# Tuning a minibinder against a nucleoside 2-deoxyribosyltransferase

The target is a nucleoside 2-deoxyribosyltransferase from Prevotellaceae.

Target sequence: MRFLKIYLASSWRNKHFENLLNALRIQGYYTYDFKHPEDNELSGFSWEKVDKDFEKWTCRDFKEGLHHPEAVKAFEKDFHAMQEADYCVLLLPCGRSAHSEAGWMKGQGKKVFVLDMSEKPTPELMYQMFDAYVTRPIDLVEHIEAAFHKDNMLLKENFSTHGQSDKETD

Starting binder: MLSEEEERRERERMEELRRELGREYIRRVEELERRGETDSPEGRAMREVVEIYYRMLERERRR

Predicted complex (target, then binder):
């Protein structure tokens, strides 16, 4: 019930992505790999799939390209994974897309953990809204395990003491 | 949601994947050790994955 689902938000260029993905899978978490969303040979989304000249786009061109079937399909796959996941891991260094994903997931009430594997950090005040900031994969795993255990303990207590625990919402 | 049997099969797949990945990373670290390369960024990253795997095995033995 059983499998904690994790959305791993990062840059496809992040050199730590594969090792972290595998570490999370070793812990028994379902972890979405946006580089291989379908478990096949196909690579993830690239703007070249929409237009080989995308680097020359004006904002008008981008507005049109954003709604291209390839872009829509890629967005929908990632967004579905974000909705299905229980927690988000924001793996630094990464770009604005990953930050947007983490922010949206936190706004949905999901837990967000930052793992900063940058050689040189870029200070960011908004990380205050997230549930942890760590610099080692082992510390990340410990935080996730603690959060997941606590969530399951609270769930068991509510079932065991049903009839009193949530009256505060009224 | 998955049926009880589907859920059990998924659990078995996950257990097989976890152990396969753990053993693969142990092999990778051992190869790097033979080449004296465990202090590279890649070597440090792989040793951290192996540490995570050993911690997982330790917890399972205590249960």
């Amino acid at each position: 019930m059983r499998f904690l689902k994790i959305y791993l938000a990062s840059s496809w260029r992040n050199k730590h992505f594969e090792n972290l993905l595998n570490a999370l899978r070793i812990q028994g978490y379902y972890t979405y790999d946006f580089k291989h969303p379908e478990d096949n040979e196909l690579s993830g989304f690239s703007w070249e799939k929409v237009d080989k000249d995308f680097e020359k786009w004006t904002c008008r061109d981008f507005k049109e390209g954003l709604h291209h079937p390839e872009a829509v399909k890629a967005f929908e796959k990632d967004f579905h994974a974000m909705q299905e996941a229980d927690y988000c891991v924001l793996l630094l260094p990464c770009g604005r897309s990953a930050h947007s994903e983490a922010g949206w997931m936190k706004g949905q009430g999901k837990k967000v953990f930052v793992l900063d594997m940058s050689e040189k950090p870029t200070p960011e005040l908004m990380y205050q809204m997230f549930d942890a900031y760590v610099t080692r994969p082992i510390d990340l795993v410990e935080h996730i395990e603690a959060a997941f255990h606590k969530d399951n303990m609270l769930l068991k207590e509510n079932f065991s003491t049903h009839g009193q625990s949530d009256k505060e919402t009224d | 949601m998955l049926s009880e049997e589907e859920e059990r099969r998924e659990r078995e797949r996950m257990e097989e994947l976890r152990r396969e990945l753990g053993r693969e990373y142990i092999r990778r670290v051992e190869e790097l050790e033979r080449r004296g390369e465990t202090d590279s960024p890649e070597g440090r990253a792989m040793r951290e994955v192996v540490e995570i795997y050993y911690r997982m095995l330790e917890r399972e033995r205590r249960r």

All structures here are computer models, and all effects on binding are predicted from them rather than measured.

1. R11L + E51I + M56A. Binder Arg11 rests on target Phe3, while Glu51 grazes target Ile138 and Met56 grazes target Ile26 and Gln27. Predicted binding is improved, making this candidate the incumbent. Leu11 keeps the Phe3 contact, Ile51 settles against Ile138 and Ala56 meets Gln27, though binder Glu10 and Arg18 lose hydrogen bonds. Matching nonpolar side chains to nonpolar target residues may help, but no swap can be credited individually.

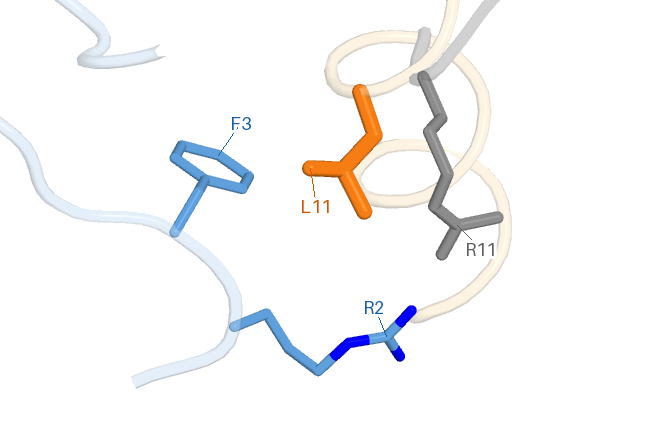
R11L beside target Arg2 and Phe3, with the old side chain gray, the new one orange and target residues blue. Each close-up shows one of several predicted models, with close polar atoms joined by dashes; some don't hold up in repeat predictions, and the text doesn't count them.

2. L21F + E48M + R63K. Leu21 lies against target Asn22, Arg25 and Ile26. Glu48 contacts target Pro137 and Ile138, hydrogen-bonding to the latter's backbone, and Arg63 has no regular partner. The candidate is predicted to destabilize the complex severely, with no reliable binding pose. Crowding at 21 or losing the hydrogen bond at 48 could be responsible.

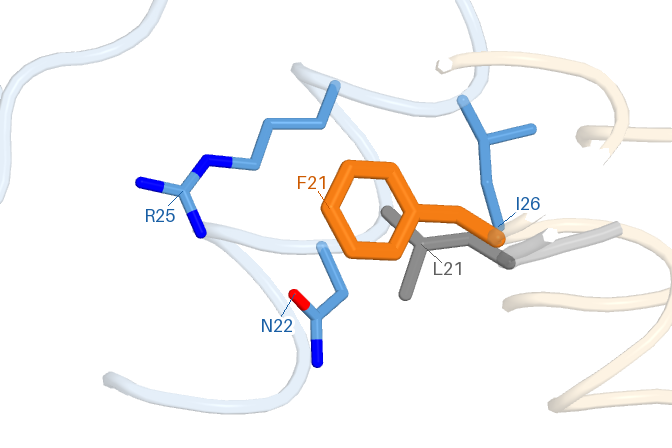
L21F with target Asn22, Arg25 and Ile26.

3. V49I. Val49 touches target Ala23. Predicted binding is essentially unchanged, so valine stays. Isoleucine also reaches target Asn19, suggesting room for an extra carbon but little reward for it.

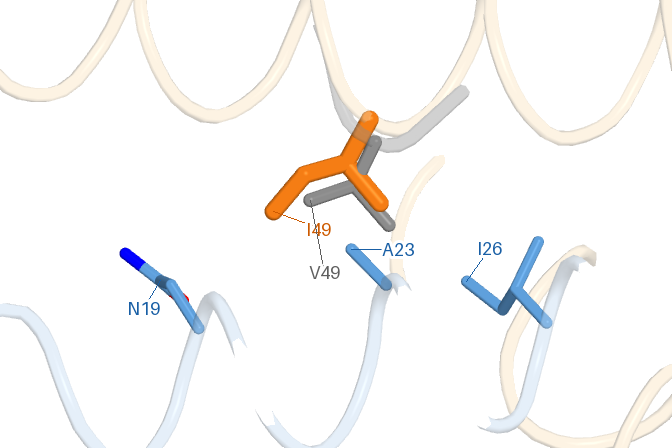
V49I with target Asn19, Ala23 and Ile26.

4. Y25G + E48M. Tyr25 hydrogen-bonds to target Asn19 and Asn22, and Glu48 to the backbone of target Ile138. The modelled interface deteriorates sharply, and the binder's placement becomes uncertain. Neither replacement side chain can make those bonds, and glycine may also loosen the first helix.

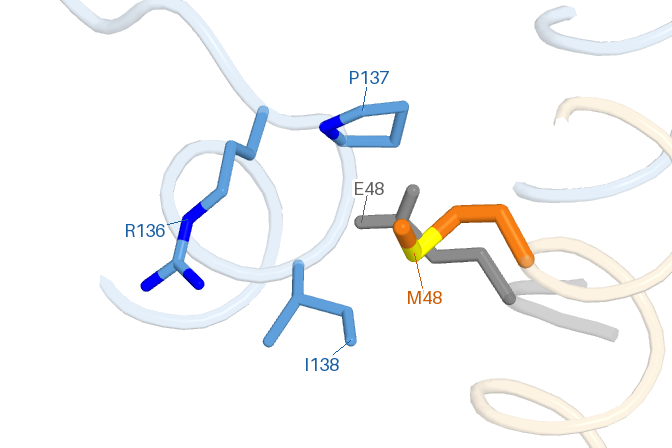
E48M with target Arg136, Pro137 and Ile138.

5. L21D + Y25F. Leu21 covers target Asn22, Arg25 and Ile26, and Tyr25 bonds to the target's asparagine pair. This candidate is predicted to bind far more weakly, without a dependable pose. Aspartate brings charge to a packing position and phenylalanine lacks tyrosine's hydroxyl; either could be costly.

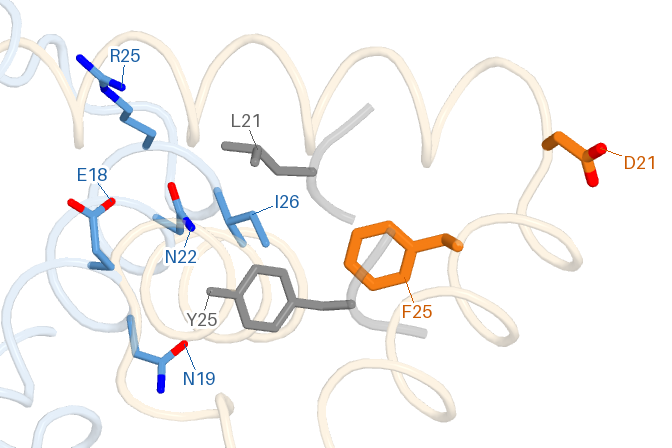
Y25F and L21D overlaid on the incumbent's pose, with target Glu18, Asn19, Asn22, Arg25 and Ile26.

6. A56P + R63P. Ala56 sits against target Gln27, while Arg63 is the binder's free end. Predicted binding is greatly reduced, and no convincing arrangement emerges. Proline lacks the backbone hydrogen a helix needs, so distortion of the second helix at 56 is the likelier cause.

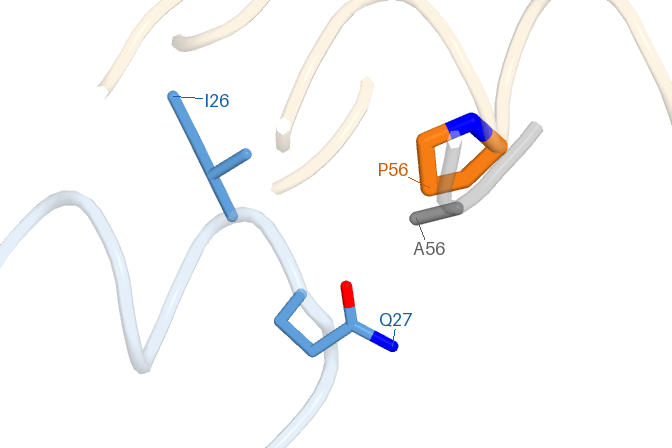
A56P overlaid on the incumbent's pose, with target Ile26 and Gln27.

7. L11K + R55K + R63L. Leu11 contacts target Phe3, Arg55 lies on target Ile138 and forms a salt bridge with target Glu142, and Arg63 is unengaged. The combination is predicted to destabilize the complex. Lys11 still touches Phe3, and Lys55 keeps the bridge but leaves Ile138. Binder Met14 and Leu17 also lose contacts, so poorer packing may explain the decline.

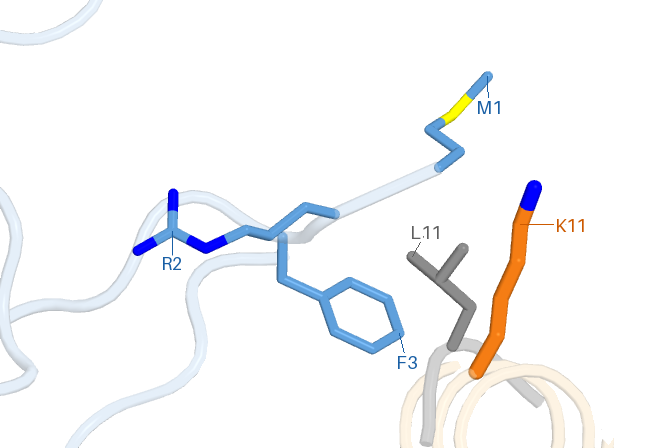
L11K with target Met1, Arg2 and Phe3.

8. R63T. Arg63 has no lasting contact with the target. Predicted binding holds steady, and the incumbent stays. Threonine finds no partner either, as might be expected at a loose chain end.

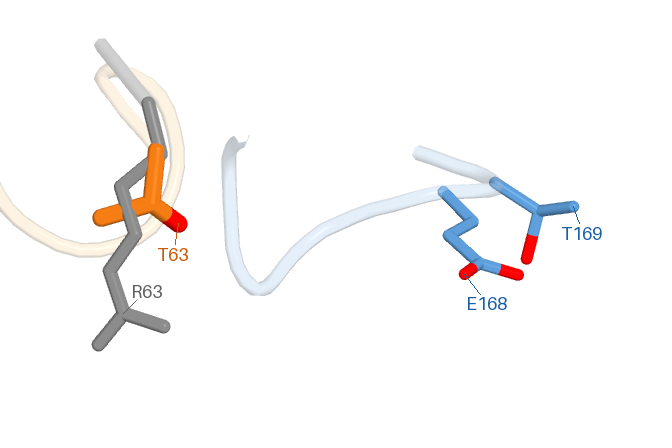
R63T with target Glu168 and Thr169.

9. Y25H + I51K. Tyr25 bonds to target Asn19 and Asn22, and Ile51 leans on target Ile138. The modelled interface deteriorates badly. His25 touches Asn22 without hydrogen-bonding to either asparagine, perhaps because it is too short. Lys51 and binder Arg55 both lose Ile138, and Arg55's new salt bridge to target Glu145 apparently cannot compensate.

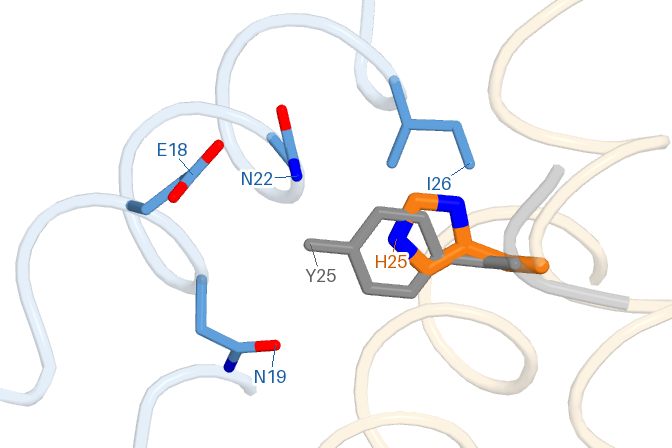
Y25H with target Glu18, Asn19, Asn22 and Ile26.

10. E7W + M14Y. Glu7 touches target Phe3, and Met14 lies across target Phe3, Tyr29 and Tyr30. Much weaker binding is predicted. Yet Trp7 reaches target Lys5 and Tyr30, and Tyr14 adds hydrogen bonds to the backbone of target Tyr29 and Thr31. The contacts do not readily explain the loss, although the bulky rings may disturb the helix's seating: binder Glu10 leaves Phe3 and Leu17 leaves target Arg25.

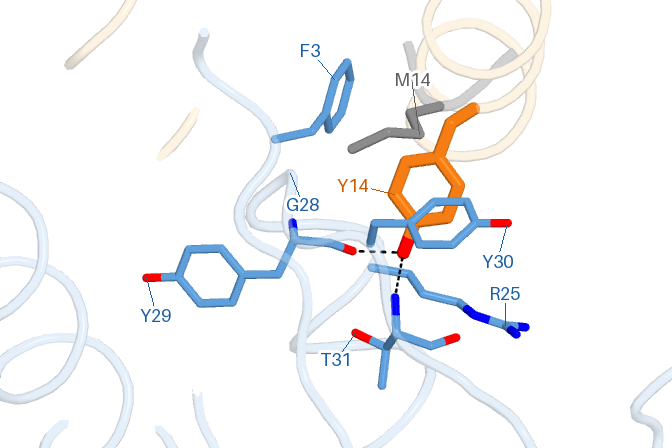
M14Y with target Phe3, Arg25, Gly28, Tyr29, Tyr30 and Thr31.

11. L2F + Y53F. Leu2 only brushes target Phe3, while Tyr53 rests on target Ile26. Predicted binding is about the same, and neither swap is kept. Phe2 meets target Phe3 and Tyr30, and Phe53 retains Ile26, suggesting that the ring at 53 matters more than its hydroxyl.

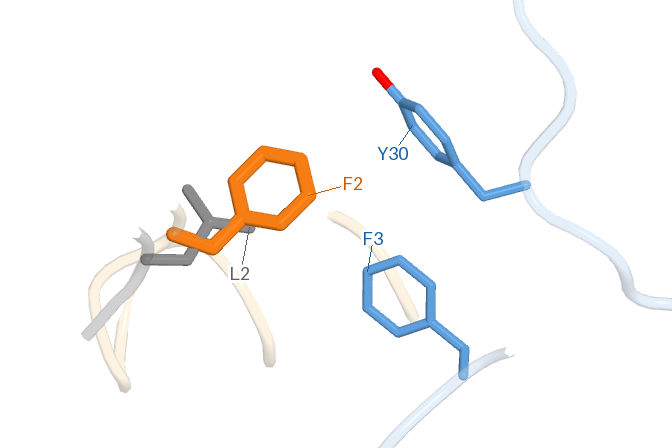
L2F with target Phe3 and Tyr30.

12. Y25H + E48N + I52E. Tyr25 bonds to the target's asparagine pair, Glu48 bonds to the backbone of target Ile138, and Ile52 nestles among target Pro137, Ile138 and Val141. The swaps are predicted to destabilize the complex greatly, leaving its geometry unresolved. Burying glutamate in a hydrophobic patch is probably costly, and the shorter residues at 25 and 48 may miss their partners.

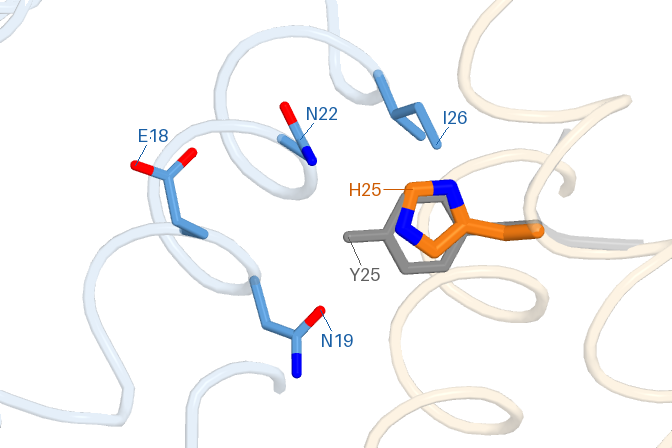
Y25H overlaid on the incumbent's pose, with target Glu18, Asn19, Asn22 and Ile26.

13. L21F. Leu21 fits against target Asn22, Arg25 and Ile26. Predicted binding falls steeply, with no trustworthy pose. The rigid ring probably cannot fit where leucine does. This swap alone could account for candidate 2, so that result says little about E48M.

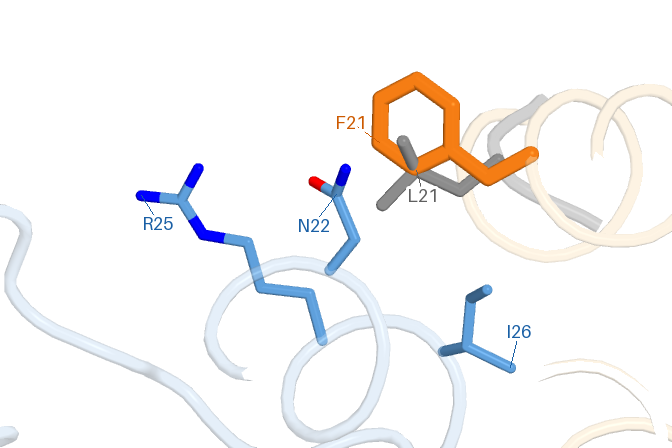
L21F with target Asn22, Arg25 and Ile26.

14. E42M. Glu42 makes no consistent contact with the target. The candidate is predicted to bind more tightly and becomes the incumbent. Met42 lies against target Lys15, plausibly using the lysine's hydrocarbon stem to extend the interface. Binder Glu10 and Arg18 also regain their hydrogen bonds to target Tyr30 and the Ile26 backbone, respectively.

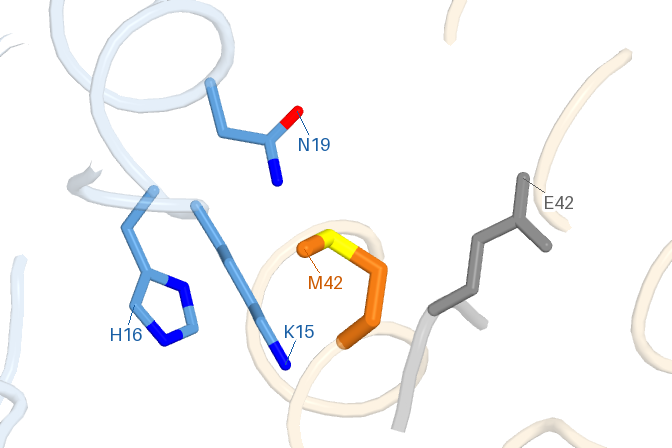
E42M with target Lys15, His16 and Asn19.

15. L2V + M46N + A56V. Leu2 now rests on target Phe3, while Met46 and Ala56 just skim target Asn19 and Ile26, respectively. Predicted binding is reduced. Val2 loses Phe3, Asn46 remains marginal, and Val56 meets target Gln27 as binder Ile52 loses it. The lost packing may contribute, as may valine's and asparagine's poorer suitability for helices.

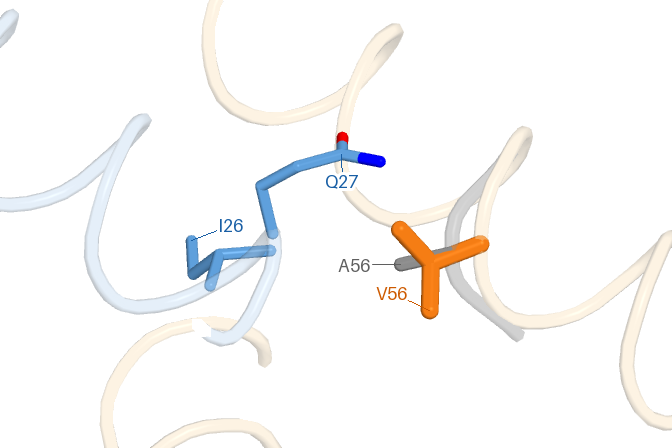
A56V with target Ile26 and Gln27.

16. R18L. Arg18 lies along target Ile26 and hydrogen-bonds to its backbone. The modelled interface deteriorates drastically, and the binder has no well-defined position. Leucine offers nonpolar surface but neither arginine's reach nor its hydrogen-bond donors, which likely matter here.

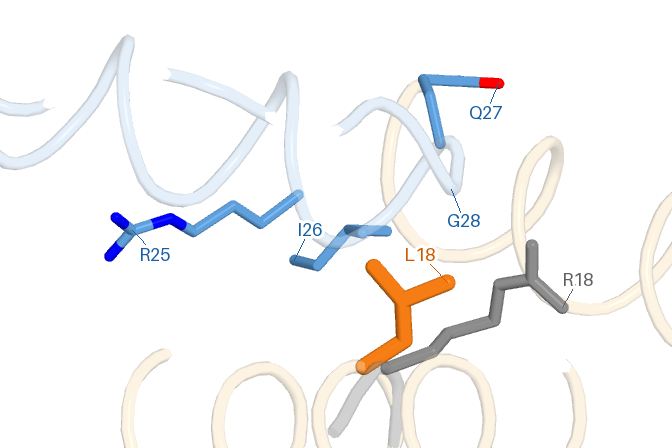
R18L overlaid on the incumbent's pose, with target Arg25, Ile26, Gln27 and Gly28.

17. M14I + P41Q. Met14 contacts target Phe3, Gly28 and Tyr30, and Pro41 scarcely reaches target His16. The pair is predicted to stabilize the complex, giving a new incumbent. Ile14 keeps Phe3 and Gly28, while Gln41 presses against target His16 and Met117, hydrogen-bonding to His16 and the Met117 backbone. Those bonds are an attractive explanation, though neither swap is tested alone.

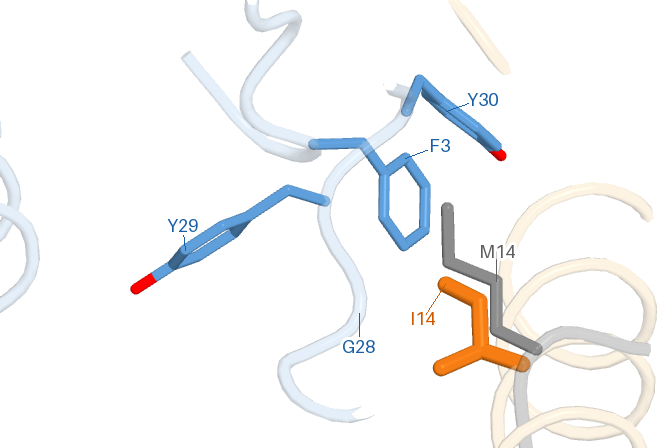
M14I with target Phe3, Gly28, Tyr29 and Tyr30.

18. E10D. Glu10 touches target Phe3 and hydrogen-bonds to target Tyr30. This candidate is predicted to bind far more weakly, and no credible pose is found. Aspartate keeps the charge but is a carbon shorter, so reach is the likely problem, perhaps alongside a less stable helix.

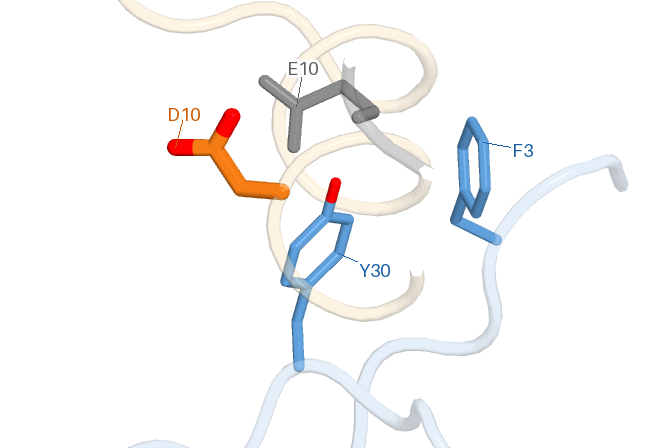
E10D overlaid on the incumbent's pose, with target Phe3 and Tyr30.

The best design is candidate 17, carrying R11L + M14I + P41Q + M42 from the E42M swap, together with E51I + M56A. Its interface is modelled with confidence, and it is predicted to bind much more tightly than the starting binder.

Final binder: MLSEEEERRELERIEELRRELGREYIRRVEELERRGETDSQMGRAMREVVIIYYRALERERRR

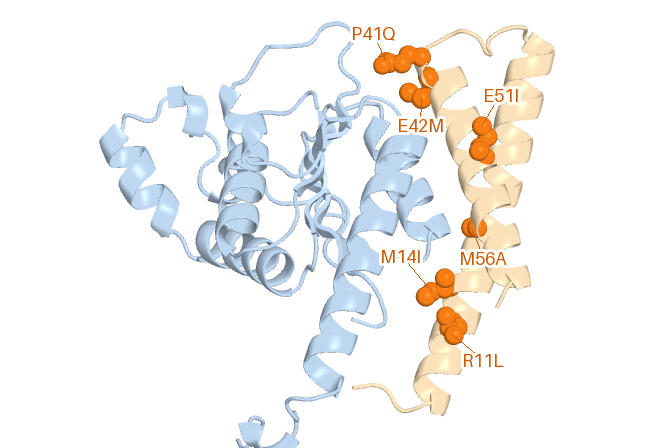
The final complex, with the target pale blue, the binder pale orange and side chains that differ from the start as orange spheres.

On the binder's first helix, the predictions favor Glu10 reaching target Tyr30, Arg18 bonding to the target Ile26 backbone, and Leu21 beside target Asn22 and Ile26. Single swaps support each of these choices. Tyr25 also seems important for bonding to target Asn19 and Asn22, although it is only ever changed alongside other residues. Isoleucine at 14 suits the surface around target Phe3 and Gly28.

On the second helix, they favor Gln41 and Met42 near target Lys15, His16 and Met117, and hydrophobic Ile52 against target Pro137, Ile138 and Val141. Around that patch, Glu48 pairs with target Arg136 and the Ile138 backbone, and Arg55 with target Glu142. Apart from Met42, these preferences rest on combined swaps. Positions 49, 53 and 63 appear to tolerate modest changes.

The models argue against shortening the hydrogen-bonding side chains, placing a ring at 21 or rings at 7 and 14 together, putting charge at 21, 51 or 52, and introducing proline mid-helix. Extra contacts alone do not ensure better predicted binding.